# Reading a minibinder interface on a KTSC domain

The binder covers a patch of a bacterial KTSC domain-containing protein where strands, a helix and loops meet, mixing aromatic rings with charged side chains. It is a helical minibinder of 89 residues.

Target sequence: MPSTVIRSYHYDRRRRALDIVFQSRRRYSYRDVPEETYEAMKAAFSKGEFFNRHIRDHFTFERTGAEPLSGL

Starting binder: MSEREREREREREREMRREMERKMRFLRREIERHINSGPAALRRLLFMVEYLEDGEAPFLPSALYREAMRILNEFKARIRARLRELAAQ

The two are predicted to dock like this:
């Protein structure tokens, strides 16, 4: 079984925003994600593959709730 | 596994390698161009490297993933070292 890429996800229906937390614990918010796309992700056999194919390069995004820059 | 399936798999891996190499060349050039810039530019570079680590590298075949992570870790080390230098000034 391939390793899980996505640690968690949450969809804000009001804002149409899909928040994804990766294994690094960094969080990204994808904007203007249709509810239908979120529902398809929920139903997907592999949520990581769904992200790779249908989310990653399809919506604008920003990093949110990110860990502070460290190593300084 | 049929020969046709094996050929399609090899083609996908070649495509993944070409795409990965293009992205690494682009990032290397951006780092070279901006390594002496201020902290905001450096943080933007670090964001770009980290997003590749989070959202792209994990979908590579094992050997390509290991290769990509070695390069991305080198990039992060260079950027972080420069940020530390600037913080000390």
């Amino acid at each position: 079984m391939p390793s899980t890429v996505i640690r968690s996800y949450h969809y804000d229906r009001r804002r149409r925003a899909l928040d994804i937390v990766f294994q690094s614990r960094r969080r990204y918010s994808y904007r203007d994600v249709p509810e239908e796309t979120y529902e398809a992700m929920k139903a997907a056999f592999s949520k990581g593959e769904f992200f790779n194919r249908h989310i990653r390069d399809h919506f604008t995004f920003e990093r949110t709730g990110a860990e502070p820059l460290s190593g300084l | 596994m049929s020969e046709r399936e094996r050929e399609r798999e090899r083609e996908r891996e070649r495509e993944m390698r070409r795409e990965m190499e293009r992205k690494m060349r682009f990032l290397r050039r951006e780092i070279e161009r901006h390594i002496n810039s201020g902290p905001a530019a450096l943080r933007r570079l670090l964001f770009m490297v980290e997003y590749l680590e989070d959202g792209e590298a994990p979908f590579l075949p094992s050997a390509l993933y290991r290769e990509a992570m070695r390069i991305l870790n080198e990039f992060k080390a260079r950027i972080r070292a420069r940020l530390r230098e600037l913080a000390a000034q």

All structures and binding effects here are computed, and none has been tested by experiment. Each round makes substitutions in the incumbent, the best design so far.

## Round 1

How does predicted affinity change with Glu50→Arg and Glu53→Tyr?

Prediction: It falls sharply. Both binder glutamates formed salt bridges with target Arg26, and Glu50 also paired with target Arg63. The variant has no reliable pose, plausibly because it removes both acids and brings a positive charge toward the arginines.

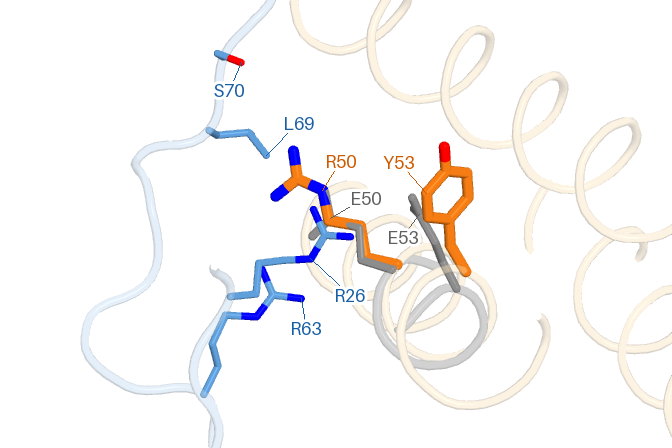
Glu50→Arg and Glu53→Tyr overlaid on the earlier pose near target Arg26 and Arg63, with old side chains gray, new ones orange and target residues blue. Only one of the repeated predictions is pictured each time, with dashes for its possible hydrogen bonds; some don't hold up in repeat predictions, and the text doesn't count them.

## Round 2

Would Tyr51→Trp with Phe59→Gln bind better or worse than the incumbent?

Prediction: Much worse. Trp51 keeps tyrosine's packing against target Tyr28, Arg56 and Phe61, but loses its hydrogen bond to Tyr30 as the pose shifts. Binder Phe59 lay against target Val5, Gly48, Phe51 and Asn52; polar glutamine reaches only Asn52, probably leaving a greasy patch uncovered.

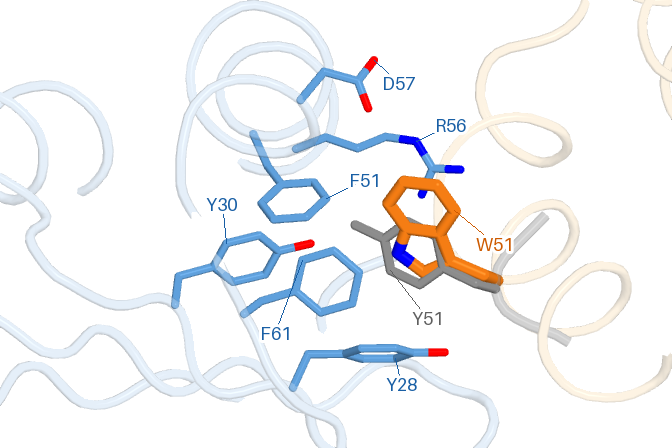
Tyr51→Trp beside target Tyr28, Tyr30, Arg56 and Phe61.

## Round 3

What is the binding verdict on Tyr51→Arg, Phe59→Leu and Arg84→Asp?

Prediction: Unfavorable, with far weaker binding. Binder Arg51 gains a salt bridge to target Asp57, but sits near positive Arg56 and drops the Tyr30 bond. Leu59 misses target Phe51, and position 84, in helix 3, loses a glancing contact. Charge repulsion may contribute.

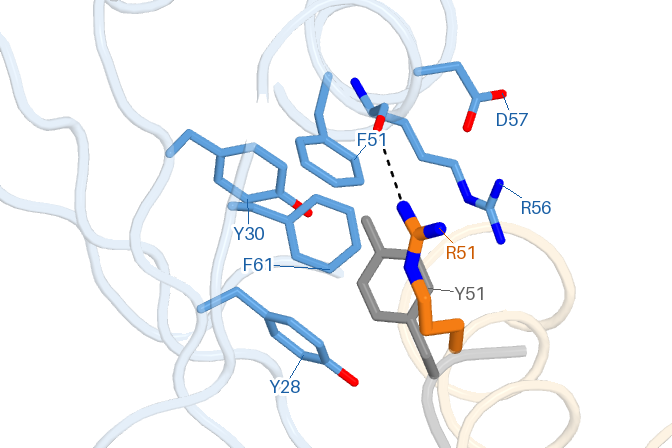
Tyr51→Arg near target Tyr28, Arg56, Asp57 and Phe61.

## Round 4

Are Leu46→Tyr, Asp54→Asn and Phe59→Ile together enhancing, neutral or detrimental?

Prediction: Strongly detrimental, and no dependable pose emerges. Binder Leu46 had no stable contact, but Asp54 packed against target Phe22 and Tyr28, hydrogen-bonded to Ser24 and Tyr28, and paired with Arg26. Asparagine cannot form that salt bridge, though losing the binder's Phe59 ring may also matter.

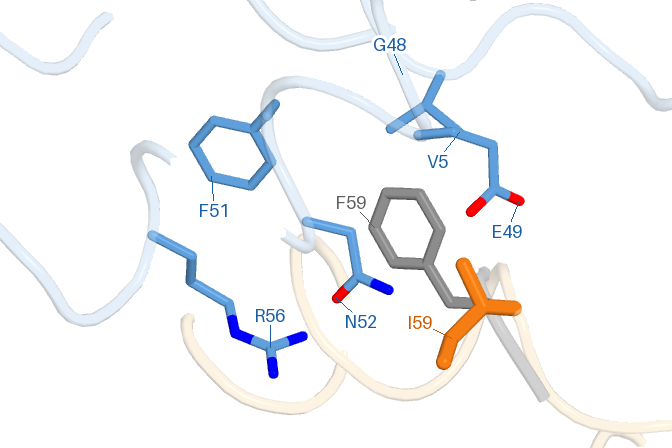
Phe59→Ile overlaid on the earlier pose near target Val5, Gly48, Phe51 and Asn52.

## Round 5

What happens to predicted affinity with Glu53→Asp, Glu56→Gly and Phe59→Leu?

Prediction: It holds steady. Binder Asp53 preserves the bridge to target Arg26, while Gly56 gives up packing but removes an acid near target Asp57. Leu59 trades target Val5 and Phe51 for Glu49. New salt bridges from binder Arg12 and Lys23 may offset the losses.

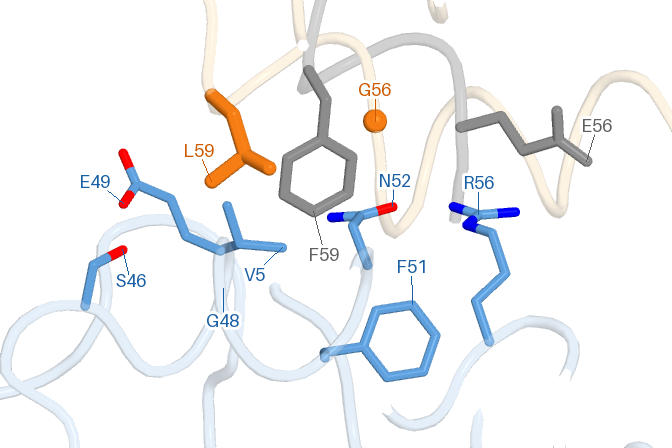
Phe59→Leu and Glu56→Gly near target Gly48, Glu49, Asn52 and Arg56.

## Round 6

Would Tyr51→Ala bind better or worse than the incumbent?

Prediction: Neither; about the same. Alanine loses target Tyr30 and Arg56, but still touches Tyr28 and Phe61 and makes a backbone hydrogen bond to Tyr28. Binder Lys23 also pairs with target Asp57. The tyrosine ring and hydroxyl appear dispensable.

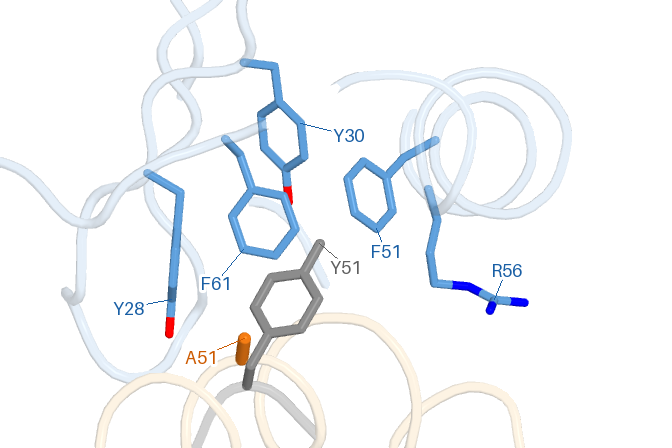
Tyr51→Ala beside target Tyr28, Tyr30 and Phe61.

## Round 7

What is the verdict on Glu50→Asp, Tyr51→Lys and Arg84→Met?

Prediction: Unfavorable, by a wide margin. Binder Asp50 retains both salt bridges, and Met84 only grazes the target. Lys51 keeps just target Phe61, and binder Pro58 leaves target Val5. A positive charge may suit this aromatic site poorly, although the shorter acid could contribute.

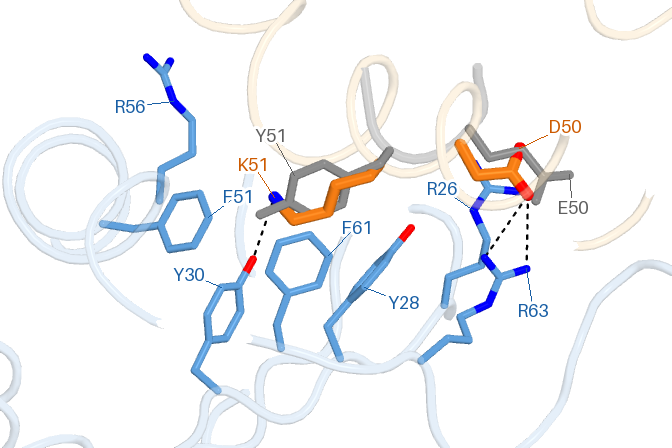
Tyr51→Lys and Glu50→Asp near target Arg26, Tyr28, Phe61 and Arg63.

## Round 8

Is Glu50→Ala with Tyr51→Phe enhancing, neutral or detrimental?

Prediction: Strongly detrimental. Binder Phe51 preserves the ring packing without the bond to target Tyr30, which round 6 suggested is expendable. Ala50 still touches target Arg26 but loses both salt bridges, the likelier cause.

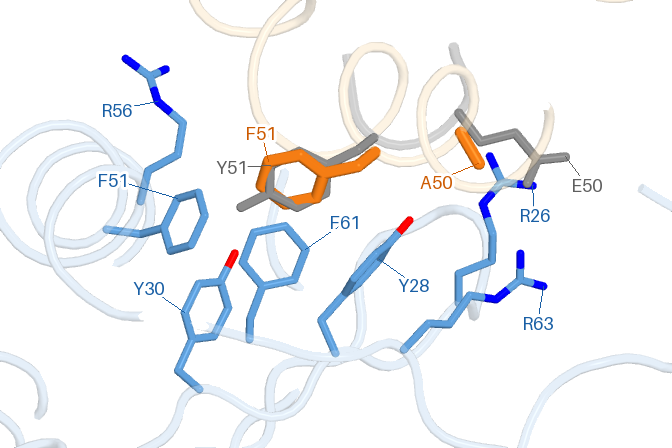
Tyr51→Phe and Glu50→Ala near target Arg26, Tyr30 and Arg63.

## Round 9

How does predicted affinity respond to Tyr51→Val, Asp54→Tyr and Glu56→Tyr?

Prediction: It drops steeply, and the model cannot place the binder reliably. A bulky ring replaces the small acid that engaged target Ser24, Arg26 and Tyr28. That is a plausible cause, but the other substitutions cannot be excluded.

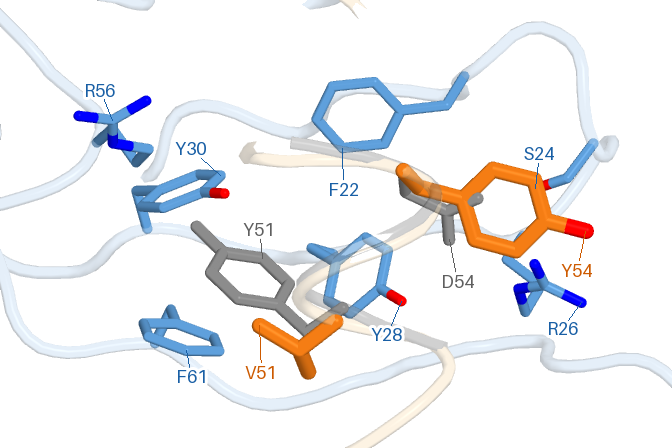
Asp54→Tyr and Tyr51→Val overlaid on the earlier pose near target Ser24, Arg26 and Tyr28.

## Round 10

Would Asp54→Asn with Glu56→Asp bind better or worse than the incumbent?

Prediction: Much worse, with no settled pose. Binder position 56 stays acidic and accepted glycine in round 5. Suspicion therefore falls on position 54, where asparagine keeps the size but lacks the charge that pairs with target Arg26.

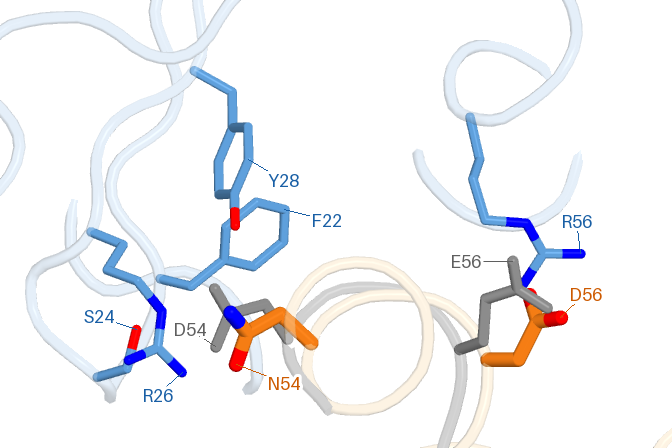
Asp54→Asn and Glu56→Asp overlaid on the earlier pose near target Ser24, Arg26 and Arg56.

## Round 11

What is the verdict on Tyr51→Ile, Phe59→Val and Arg84→Asn?

Prediction: Unfavorable, with much weaker binding and an uncertain pose. Binder Arg84 only brushed target Gly71, but both interface rings give way to β-branched side chains. These cover less surface and suit helices poorly, which may explain the loss.

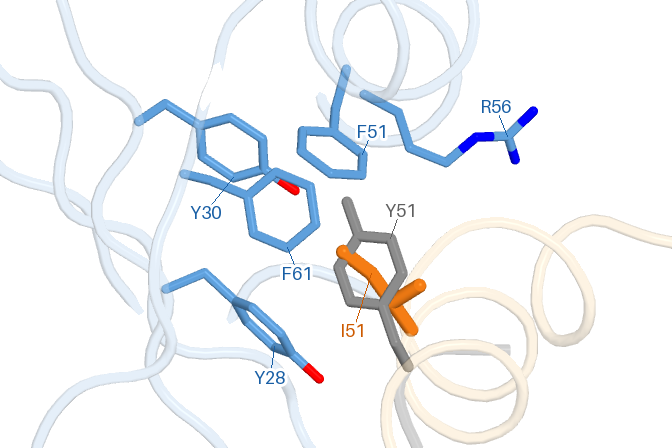
Tyr51→Ile near target Tyr28, Tyr30 and Phe61.

## Round 12

Is Glu50→Asp with Pro58→Leu enhancing, neutral or detrimental?

Prediction: Strongly detrimental. Binder Asp50 keeps its salt bridges and Leu58 still meets target Val5, although binder Phe59 slips off target Phe51. The contacts hardly explain so large a drop; glutamate's reach or proline's rigidity may matter.

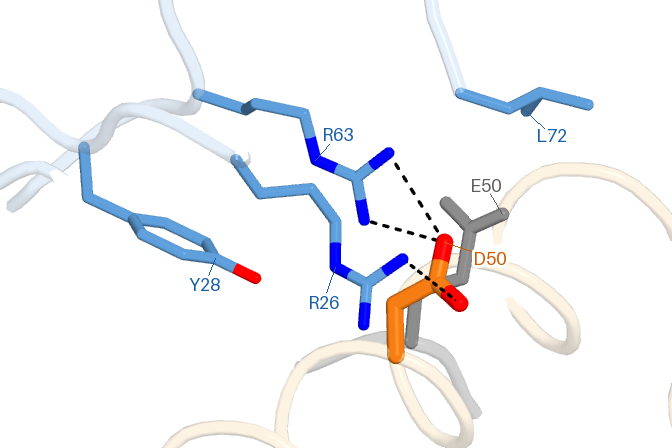
Glu50→Asp between target Arg26 and Arg63.

## Round 13

How does predicted affinity change with Phe47→Asn, Tyr51→Trp and Glu56→Tyr?

Prediction: It rises, and this variant becomes the incumbent. Binder Asn47 gives up packing against target Tyr28 and Phe61 but hydrogen-bonds to Arg63. In a shifted pose, Trp51 keeps tyrosine's partners, including target Tyr30, and adds Leu69 and Leu72. Tyr56 only brushes target Arg56 but removes an acid near Asp57. Tryptophan also featured in round 2, so the combination seems to matter.

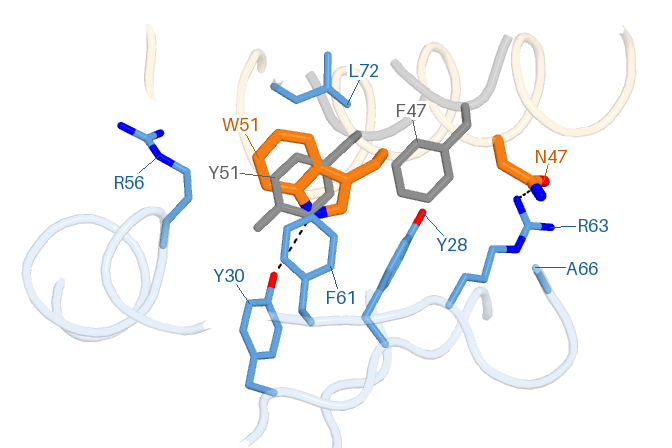
Tyr51→Trp and Phe47→Asn near target Tyr30, Phe61, Arg63 and Leu72.

## Round 14

Would Gly55→Ala with Leu83→Met bind better or worse than the incumbent?

Prediction: Better, so both substitutions carry forward. Binder Gly55 only skimmed target Phe22, Phe51 and Arg56; alanine packs against all three and makes a backbone hydrogen bond to Arg56. Position 83 has no stable contact either way, so a methyl filling a gap is the likelier, though unisolated, explanation.

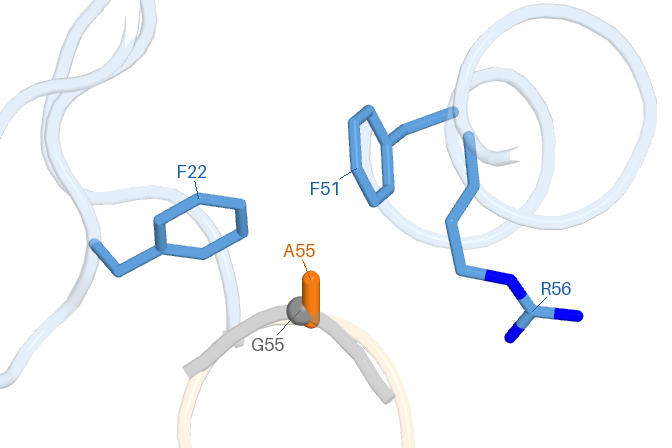
Gly55→Ala among target Phe22, Phe51 and Arg56.

## Round 15

What is the verdict on Glu53→Leu?

Prediction: Indifferent, with no real change, so the incumbent stays. Leucine loses the salt bridge to target Arg26, while binder Arg44 gains one to target Glu67. Binder Glu53 seems optional, perhaps because Glu50 and Asp54 already serve that arginine.

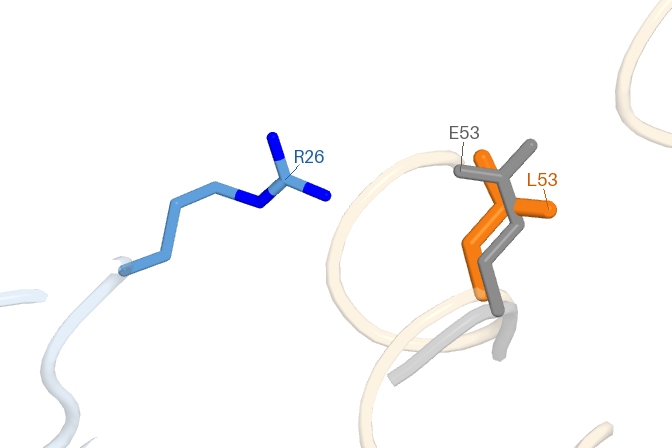
Glu53→Leu beside target Arg26.

## Round 16

Is Arg44→Ser with Trp51→Phe enhancing, neutral or detrimental?

Prediction: Neutral, and neither is kept. Binder position 44 has no lasting contact before or after. Phenylalanine holds target Tyr28 and Phe61 but loses Tyr30, Arg56, Leu69 and Leu72, suggesting that tryptophan's extra reach is not essential.

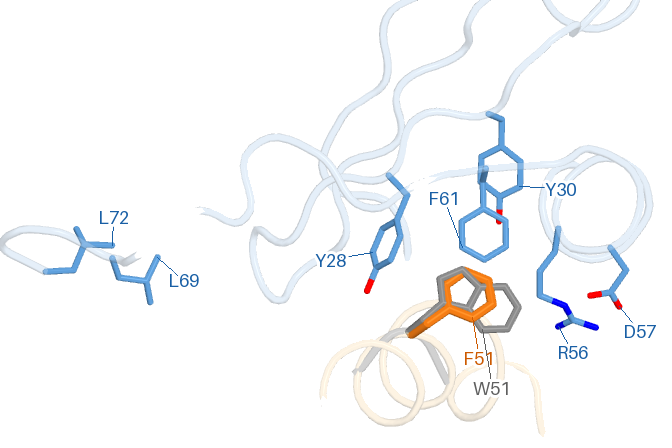
Trp51→Phe near target Tyr28, Tyr30, Phe61 and Leu72.

## Round 17

What does Lys23→Arg do to predicted affinity?

Prediction: It rises, giving a new incumbent. Binder Lys23, in helix 1, had no stable contact. Arginine forms a salt bridge with target Asp57 and a hydrogen bond to the Leu72 backbone. Its broad guanidinium group apparently gains enough to outweigh sitting near target Arg56.

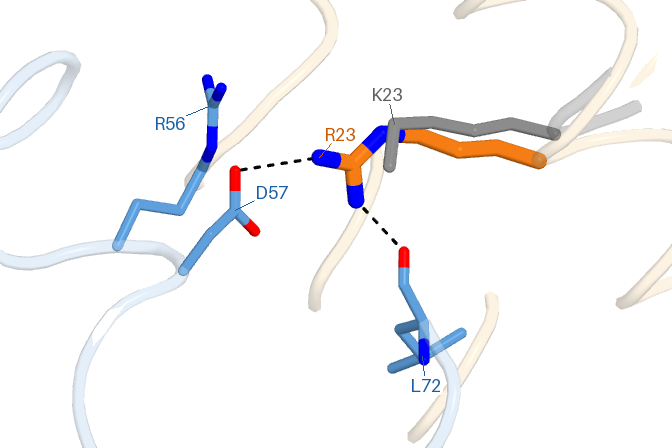
Lys23→Arg near target Arg56, Asp57 and Leu72.

## The resulting design

The round 17 design is the best overall, with a confidently modelled interface and far stronger predicted binding than the start. It carries Lys23→Arg, Phe47→Asn, Tyr51→Trp, Gly55→Ala, Glu56→Tyr and Leu83→Met.

Final binder: MSEREREREREREREMRREMERRMRFLRREIERHINSGPAALRRLLNMVEWLEDAYAPFLPSALYREAMRILNEFKARIRARMRELAAQ

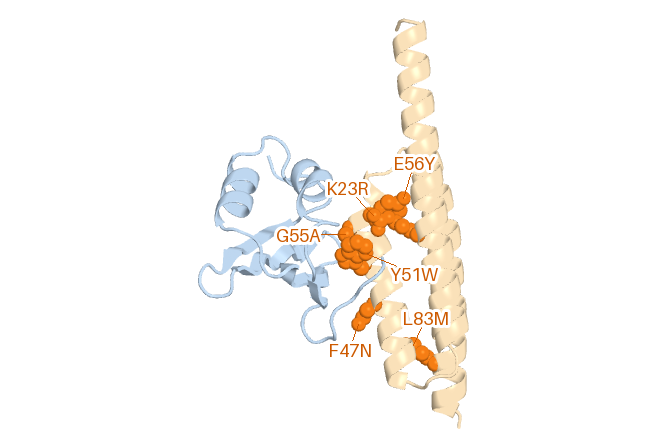
The final complex, with the target pale blue, the binder pale orange and side chains that differ from the start as orange spheres.

## What this target wants

The predictions favor acids on binder helix 2: Glu50 between target Arg26 and Arg63, and Asp54 against Ser24, Arg26 and Tyr28. Every variant altering either fared much worse, though always alongside other substitutions. Binder Glu53 is more forgiving.

They also favor an uncharged residue at binder position 51 over target Tyr28 and Phe61; tryptophan, tyrosine, phenylalanine and alanine each serve in some setting. Binder Ala55 fits against target Phe22 and Phe51, while Pro58 and Phe59 cover the area around target Val5, with leucine tolerated once at 59. At the edges, binder Arg23 pairs with target Asp57, and Asn47 bonds to target Arg63.

The choices to avoid, all seen only in combinations, are removing or shortening the acid at binder position 50, replacing Asp54 or Pro58, positive or β-branched residues at 51, and polar or β-branched residues at 59.